Biochemist: How does a small helical binder grip a patch where a few nonpolar side chains lie among carboxylates, all of which prefer water? That is the problem posed by the archaeal UPF0146 protein J2P12_02915.

The target sequence, possibly a single domain, is: MAEIAAVAMFDEFVDYVRENYSRARKIVEVGVGHRIDVAERIKKALPLAEVLVTDNDETSLRQLSRGKVRTVADDVMAPKASIYEDSLLIYSINPPVEIVDAMTQLARTVGADLVVVPRSDEQDAFHHDDWQKLIRNGRTVGWLRVFDRHSAQAKIVKGPTTSVLKTDSRMESSRKTEKTNLAS

The starting 67-residue minibinder is: MRDEEYYEKFREMYERSKQFPEDSPAYERLRKRRFELWKKFKEGASDEELERGFEELRELFEELKRQ

Structure prediction before any mutation:
Amino acid sequence: MAEIAAVAMFDEFVDYVRENYSRARKIVEVGVGHRIDVAERIKKALPLAEVLVTDNDETSLRQLSRGKVRTVADDVMAPKASIYEDSLLIYSINPPVEIVDAMTQLARTVGADLVVVPRSDEQDAFHHDDWQKLIRNGRTVGWLRVFDRHSAQAKIVKGPTTSVLKTDSRMESSRKTEKTNLAS
Amino acid sequence: MRDEEYYEKFREMYERSKQFPEDSPAYERLRKRRFELWKKFKEGASDEELERGFEELRELFEELKRQ
Repeated sequence: MAEIAAVAMFDEFVDYVRENYSRARKIVEVGVGHRIDVAERIKKALPLAEVLVTDNDETSLRQLSRGKVRTVADDVMAPKASIYEDSLLIYSINPPVEIVDAMTQLARTVGADLVVVPRSDEQDAFHHDDWQKLIRNGRTVGWLRVFDRHSAQAKIVKGPTTSVLKTDSRMESSRKTEKTNLAS
Repeated sequence: MRDEEYYEKFREMYERSKQFPEDSPAYERLRKRRFELWKKFKEGASDEELERGFEELRELFEELKRQ
């Protein structure tokens, strides 16, 4: 009964990730004792992506089965940024609401998209302009934040070391000018 | 009160809640009360209201422990 409904909800989230992050080289789950079955399904769906699971409880991580998903101990309230660098997506399933702001700050800092899949009765915390509702087959599967990558890359306020030119956004979108005769 | 002090209090009550199995009625009651208080915190509730909320939350925890 409830088990089937819960599995179907996570199936929709896994499908969302497969369809929207197929180009990802790195995807990170932030959790607090969550089992890694969702991360394993994402790894199966996107076998070329590196999929990591993080939690600040090292004991919980040691109890998890290690397949092709990596586990890394880290405190999202004081994160080691290198764990999360170059990830296209950071996500968390049923997180305690108390860490959502820290996850948001982390995702903004490294320029990753953030998706939170909250408990069904905690959805109200995400009904505001900062979050985009993700819907598949008429169901809410999670809440998305996308950050201004210019701000993350141009951290000139505090002497950032992020002058590295990440140019995935240099995709050939300018090719749509094929319909127009452009001279320089 | 500083936001960091409130984040610490929220984390403490979350950790206390985990003394109950996560699928238990006791955990569920605590989680719902934590979430209600969290929303008030994010909406800018006064220090007095938040302090009362944490006191009520601690009282609920102690009541559930006795059961």

Structural biologist: All structures and binding changes here are computed predictions, and no measurement confirms them. The binder faces the site with two helices. Mutations are always on the binder, and the partners I name belong to the target.

Biochemist: The first variant combines Tyr7 to Asp, Tyr27 to Phe and Phe35 to Ile. What do the original residues touch?

Structural biologist: Tyr7 in helix 1 hydrogen-bonds to Asp101. In helix 2, Tyr27 has no lasting partner, while Phe35 rests on Val97, Glu122 and Ala125. Predicted binding is far weaker, with no reliable placement. Asp7 may repel Asp101, or isoleucine may cover less surface than the ring. The starting design remains the incumbent, our best so far.

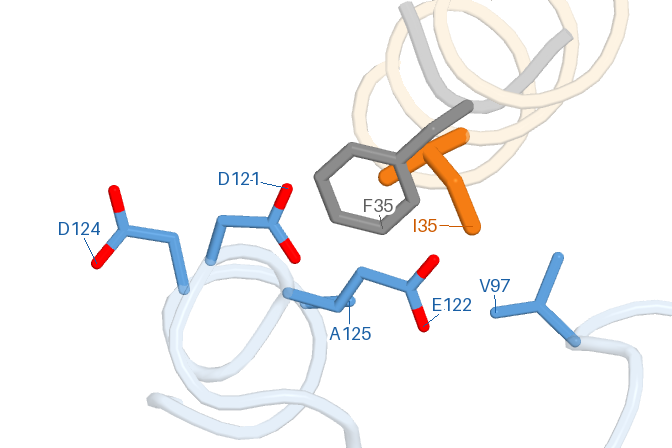
Phe35 to Ile near the target's Val97, Glu122 and Ala125, with the old side chain gray, the new one orange and target residues blue. The close-ups each come from a single predicted structure, whose polar contacts are dashed; a bond that most other predictions lack is treated as absent in the text.

Biochemist: What about Lys32 to Tyr with Trp38 to Val?

Structural biologist: Both are in helix 2, where Lys32 grazes Asp121 and Trp38 lies against Val97 and Glu98. The calculation strongly disfavors the pair and finds no convincing pose. Valine probably cannot span the surface the indole covers, though Tyr32 may contribute.

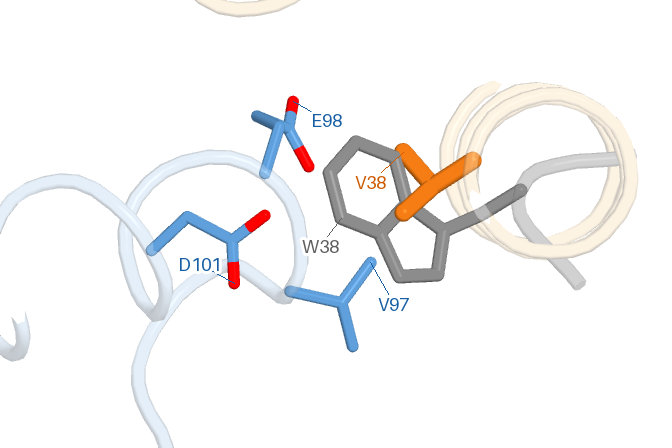
Trp38 to Val beside the target's Val97, Glu98 and Asp101.

Biochemist: And Tyr7 to Asn with Trp38 to His?

Structural biologist: These alter the hydrogen-bond partner of Asp101 and the ring over Val97 and Glu98. By the model, this variant is much less likely to bind, and its position is uncertain. Asparagine may fall short of Asp101, and histidine offers less nonpolar surface than tryptophan.

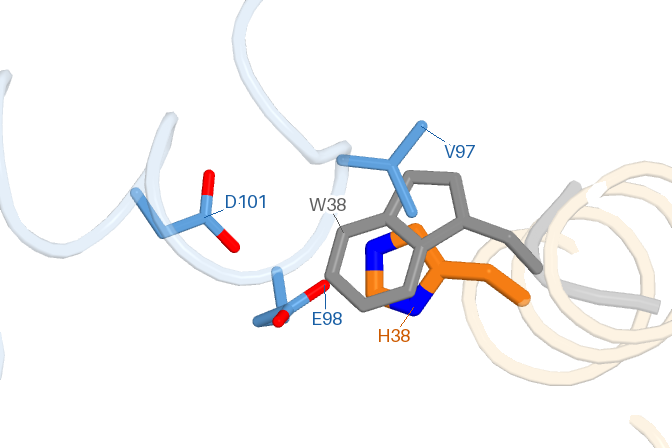
Trp38 to His beside the target's Val97, Glu98 and Asp101.

Biochemist: Take Phe10 to Gln, Tyr27 to Ser and Glu28 to Ala.

Structural biologist: Phe10 in helix 1 leans on Glu98, Tyr27 has no regular contact, and Glu28 in helix 2 sits near the like-charged Asp121. Predicted affinity falls steeply, leaving no trustworthy pose. Losing the aromatic rings may cost packing, at the interface or within the binder.

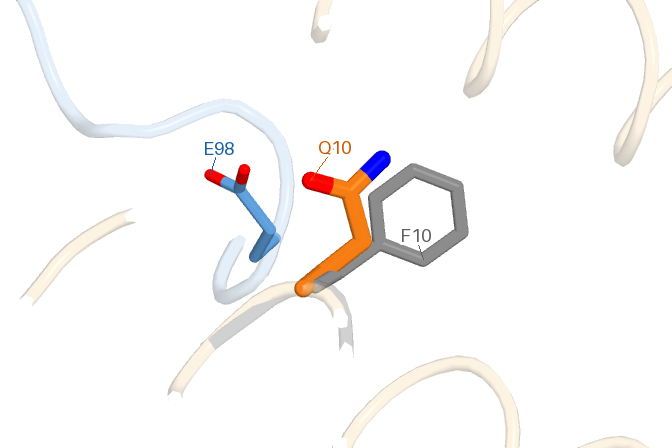
Phe10 to Gln by the target's Glu98, with the variant superimposed on the earlier pose.

Biochemist: How about Tyr7 to Arg with Arg29 to Glu?

Structural biologist: Tyr7 has its hydrogen bond to Asp101, and Arg29 in helix 2 has no consistent partner. Predicted binding is stronger, so this becomes the incumbent. Arg7 makes a salt bridge with Asp101, while Glu29 stays free of the target. Adding charge attraction is the plausible gain, although the mutations are not separated.

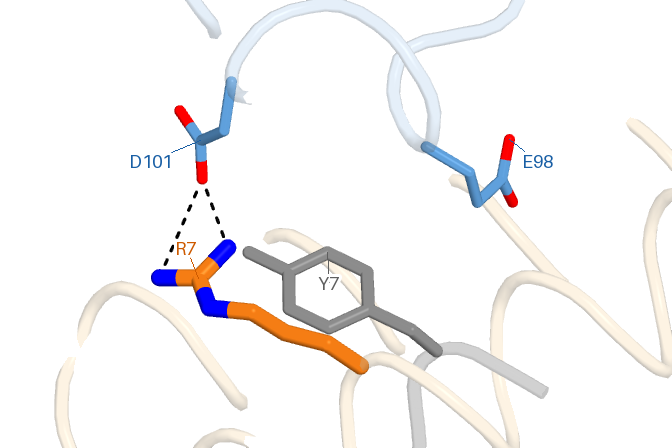
Tyr7 to Arg near the target's Glu98 and Asp101.

Biochemist: Next, Phe35 to Tyr and Lys39 to Arg.

Structural biologist: Phe35 covers Val97, Glu122 and Ala125, and Lys39, a turn further along, pairs with Asp124. The variant is heavily disfavored by the calculation. Yet Tyr35 keeps the packing and adds hydrogen bonds to the backbone of Glu122 and Ala125, and Arg39 keeps the salt bridge. The contacts do not explain the loss.

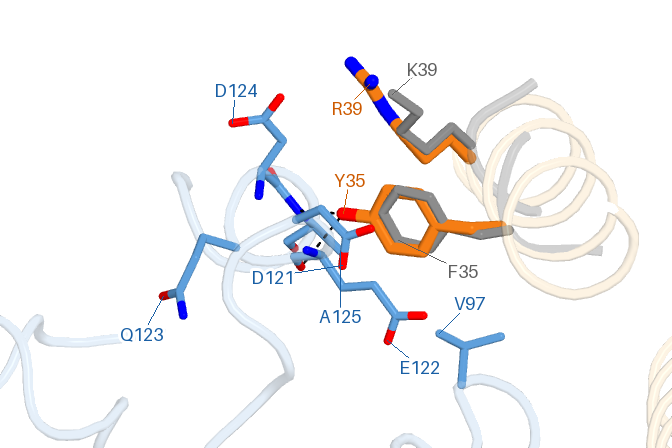
Phe35 to Tyr and Lys39 to Arg near the target's Val97, Glu122, Asp124 and Ala125.

Biochemist: What happens with Arg11 to Ile, Glu15 to Gln and Glu28 to Asn?

Structural biologist: In helix 1, Arg11 lies on Met77 and Glu15 brushes Asn56. Glu28 now pairs with Arg119 but remains close to Asp121. Predicted affinity rises, and all three mutations enter the incumbent. Ile11 contacts Met77 and Glu98, Gln15 still skims Asn56, and Asn28 hydrogen-bonds to Arg119. Meanwhile, the binder's Tyr14 loses contact with Glu98. Isoleucine may suit methionine better, and a neutral amide may engage Arg119 without repelling Asp121, but the credit cannot be divided.

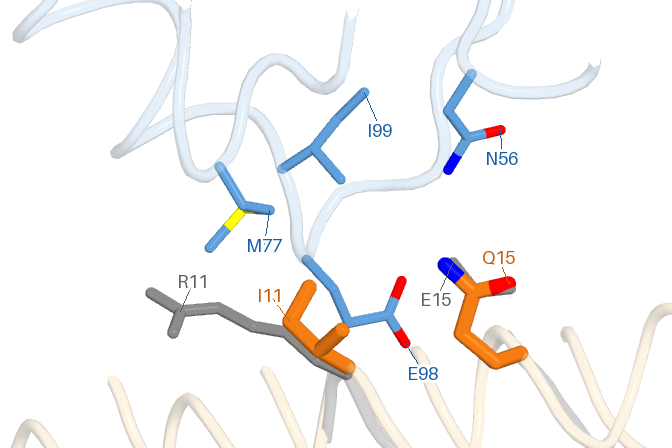
Arg11 to Ile and Glu15 to Gln near the target's Asn56, Met77 and Glu98.

Biochemist: And Tyr14 to Ile alone?

Structural biologist: Tyr14 in helix 1 sits against Pro96. The calculation favors the change, which carries into the incumbent. Ile14 touches both Pro96 and Glu98. On the binder, Phe35 also reaches Asp124, while Ile11 lets go of Glu98. Removing the bulky ring may let the helices settle more comfortably.

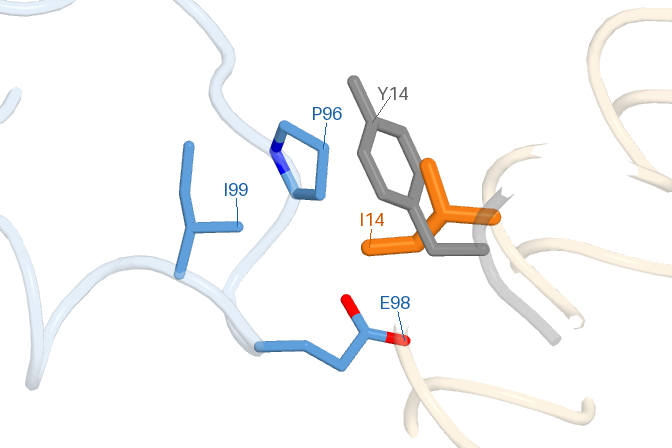
Tyr14 to Ile beside the target's Pro96, Glu98 and Ile99.

Biochemist: Consider Ile11 to Phe with Trp38 to Asn.

Structural biologist: Ile11 meets Met77, and Trp38 covers Val97 and Glu98. The model makes this variant far less likely to bind and cannot place it with confidence. A small amide probably replaces the indole poorly, though Phe11 could also crowd Met77.

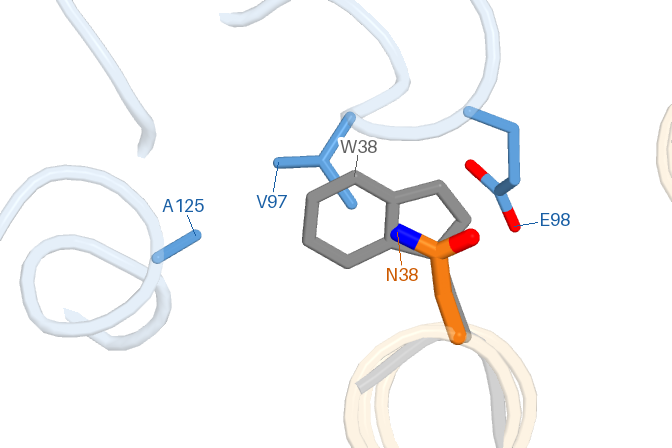
Trp38 to Asn near the target's Val97, Glu98 and Ala125, with the variant superimposed on the earlier pose.

Biochemist: What does Trp38 to Glu do by itself?

Structural biologist: It replaces that same ring on Val97 and Glu98. Predicted binding is much weaker. The binder adopts a different pose, in which Glu38 has no stable partner. The likely cause is lost packing, compounded by a negative charge facing Glu98.

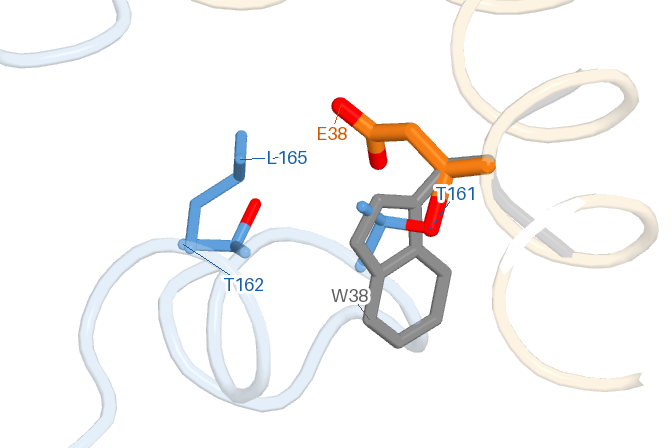
Trp38 to Glu with the target's Thr161, Thr162 and Leu165, the old binder superimposed on the new pose.

Biochemist: And Phe10 to Lys?

Structural biologist: Phe10 lies along Glu98. Predicted affinity falls. Lys10 still packs there and hydrogen-bonds to the Glu98 backbone. The binder's Arg34 gains packing on Glu98 and its Arg7 on Met77, but Arg7 loses the salt bridge to Asp101. That loss, or the missing ring, may outweigh the new contacts.

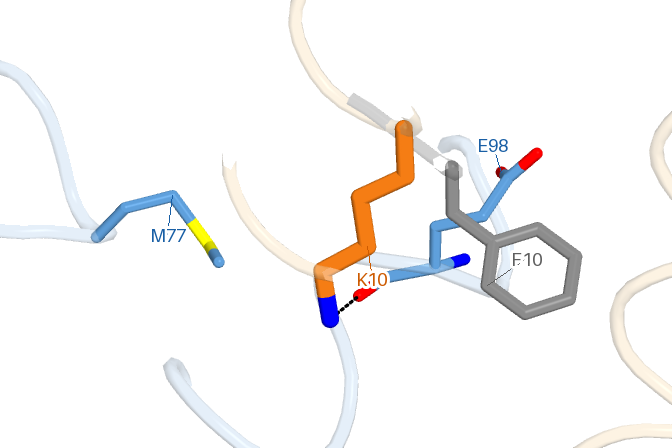
Phe10 to Lys near the target's Met77 and Glu98.

Biochemist: Now Ile11 to Val with Trp38 to Phe.

Structural biologist: The existing contacts are Ile11 with Met77, and Trp38 with Val97 and Glu98. Predicted binding is essentially unchanged, and the incumbent stays. Val11 and Phe38 keep those partners, suggesting that somewhat smaller nonpolar groups suffice.

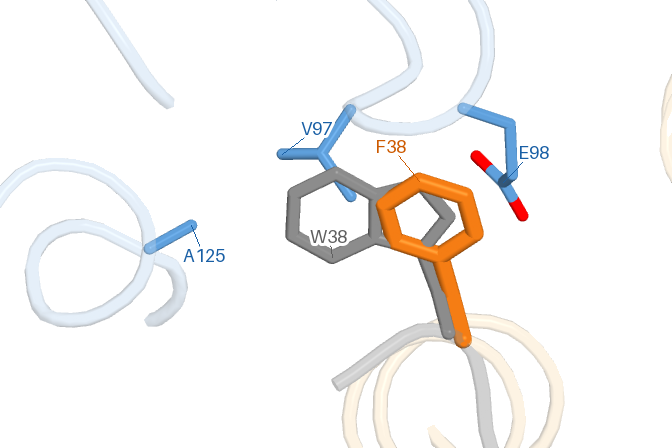
Trp38 to Phe beside the target's Val97, Glu98 and Ala125.

Biochemist: How do Phe10 to Arg, Phe35 to Tyr and Lys39 to Tyr fare?

Structural biologist: Phe10 contacts Glu98, Phe35 spans Val97, Glu122, Asp124 and Ala125, and Lys39 bridges to Asp124. The calculation strongly disfavors the combination, and no dependable pose emerges. Tyr39 cannot form a salt bridge, and making both phenylalanines more polar may add to the cost.

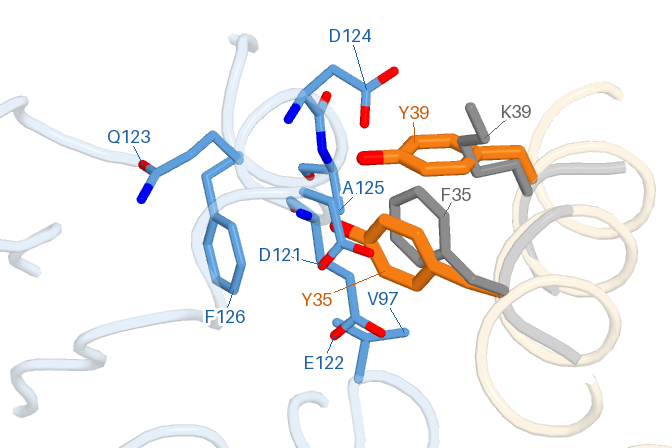
Phe35 to Tyr and Lys39 to Tyr near the target's Val97, Glu122, Asp124 and Ala125, with the variant superimposed on the earlier pose.

Biochemist: What of Phe10 to Leu, Arg34 to His and Trp38 to Tyr?

Structural biologist: All three surround Glu98: Phe10 packs against it, Arg34 in helix 2 forms a salt bridge, and Trp38 covers it along with Val97. Predicted affinity drops sharply. Leu10 and Tyr38 keep their partners, but His34 hardly reaches Glu98. The pose shifts, separating the binder's Lys39 from Asp124 and its Lys42 from Asp101. Lost charge pairing is a reasonable explanation, though no one mutation can be blamed.

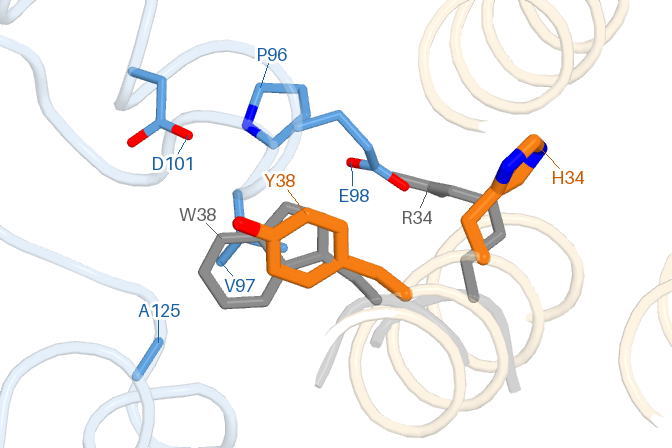
Trp38 to Tyr and Arg34 to His near the target's Val97, Glu98 and Asp101.

Biochemist: Suppose we change Ile14 to Glu.

Structural biologist: Ile14 touches Pro96 and Glu98. By the model, the variant is about as likely to bind, so Ile14 stays. The pose shifts, with Glu14 keeping Pro96 while the binder's Ile11 picks up Glu98. That adjustment may be how the charge is accommodated.

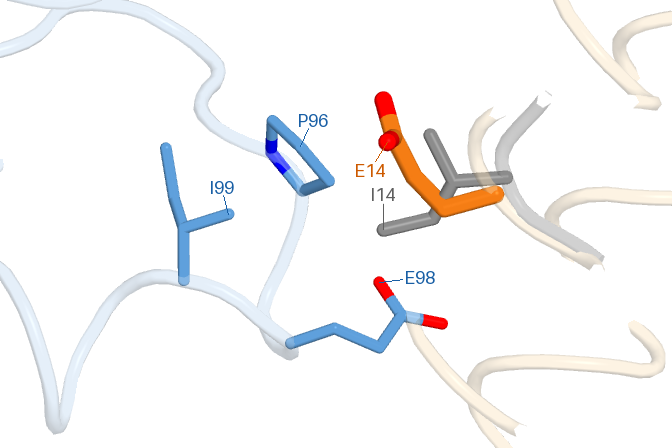
Ile14 to Glu beside the target's Pro96, Glu98 and Ile99.

Biochemist: And Lys18 to Asn with Arg34 to Tyr?

Structural biologist: Lys18 in helix 1 only skims Asn56, while Arg34 pairs with Glu98. Predicted binding is far weaker, without a credible placement. Losing the charged partner of Glu98 is the likelier cause, though Asn18 is not ruled out.

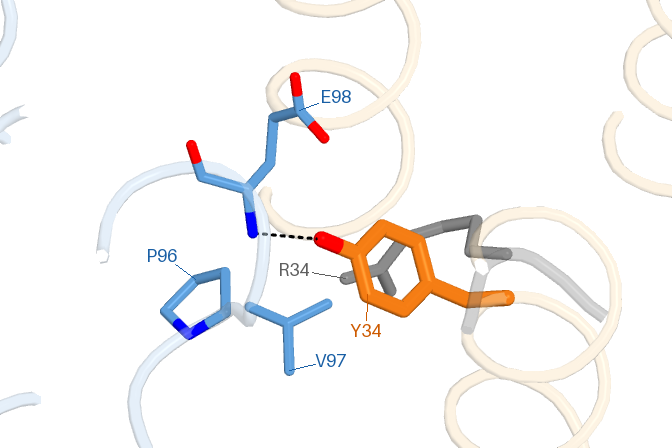
Arg34 to Tyr near the target's Pro96, Val97 and Glu98.

Biochemist: Which design comes out best?

Structural biologist: The incumbent carrying Arg7, Ile11, Ile14, Gln15, Asn28 and Glu29. Its predicted binding is far stronger than the starting design's, and its interface is modelled confidently.

Its sequence is: MRDEEYREKFIEMIQRSKQFPEDSPAYNELRKRRFELWKKFKEGASDEELERGFEELRELFEELKRQ

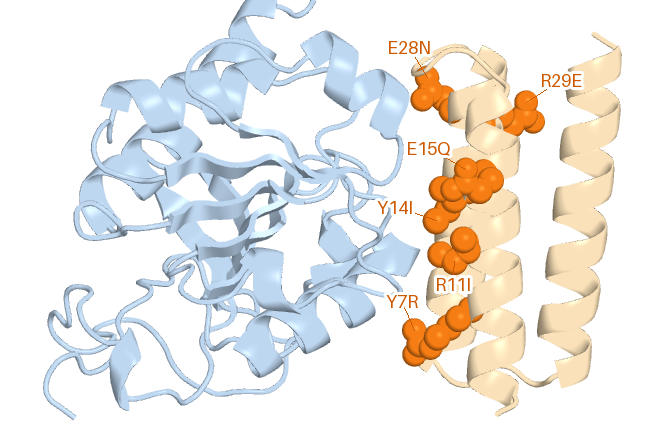
The final complex, with the target pale blue, the binder pale orange and side chains that differ from the start as orange spheres.

Biochemist: So what does this target want from a binder?

Structural biologist: The predictions favor a nonpolar core flanked by positive charges. On the binder, Phe35 and a large nonpolar ring at 38, tryptophan or phenylalanine, cover the target's Val97 region, with Phe10 against Glu98. Isoleucine or valine at 11 suits Met77. Position 14, over Pro96, favors isoleucine over tyrosine but tolerates glutamate.

Around that core, the binder's Arg7 and Lys42 pair with Asp101, Arg34 with Glu98, Lys39 with Asp124 and Arg31 with Glu122. Its Asp23 and neutral Asn28 meet the target's Arg119.

The calculations argue against glutamate at 38 and lysine at 10. Less directly, because those mutations come in groups, they disfavor small or polar residues at 38 and replacing Phe35 or Arg34. Extra hydrogen bonds alone do not ensure stronger predicted binding.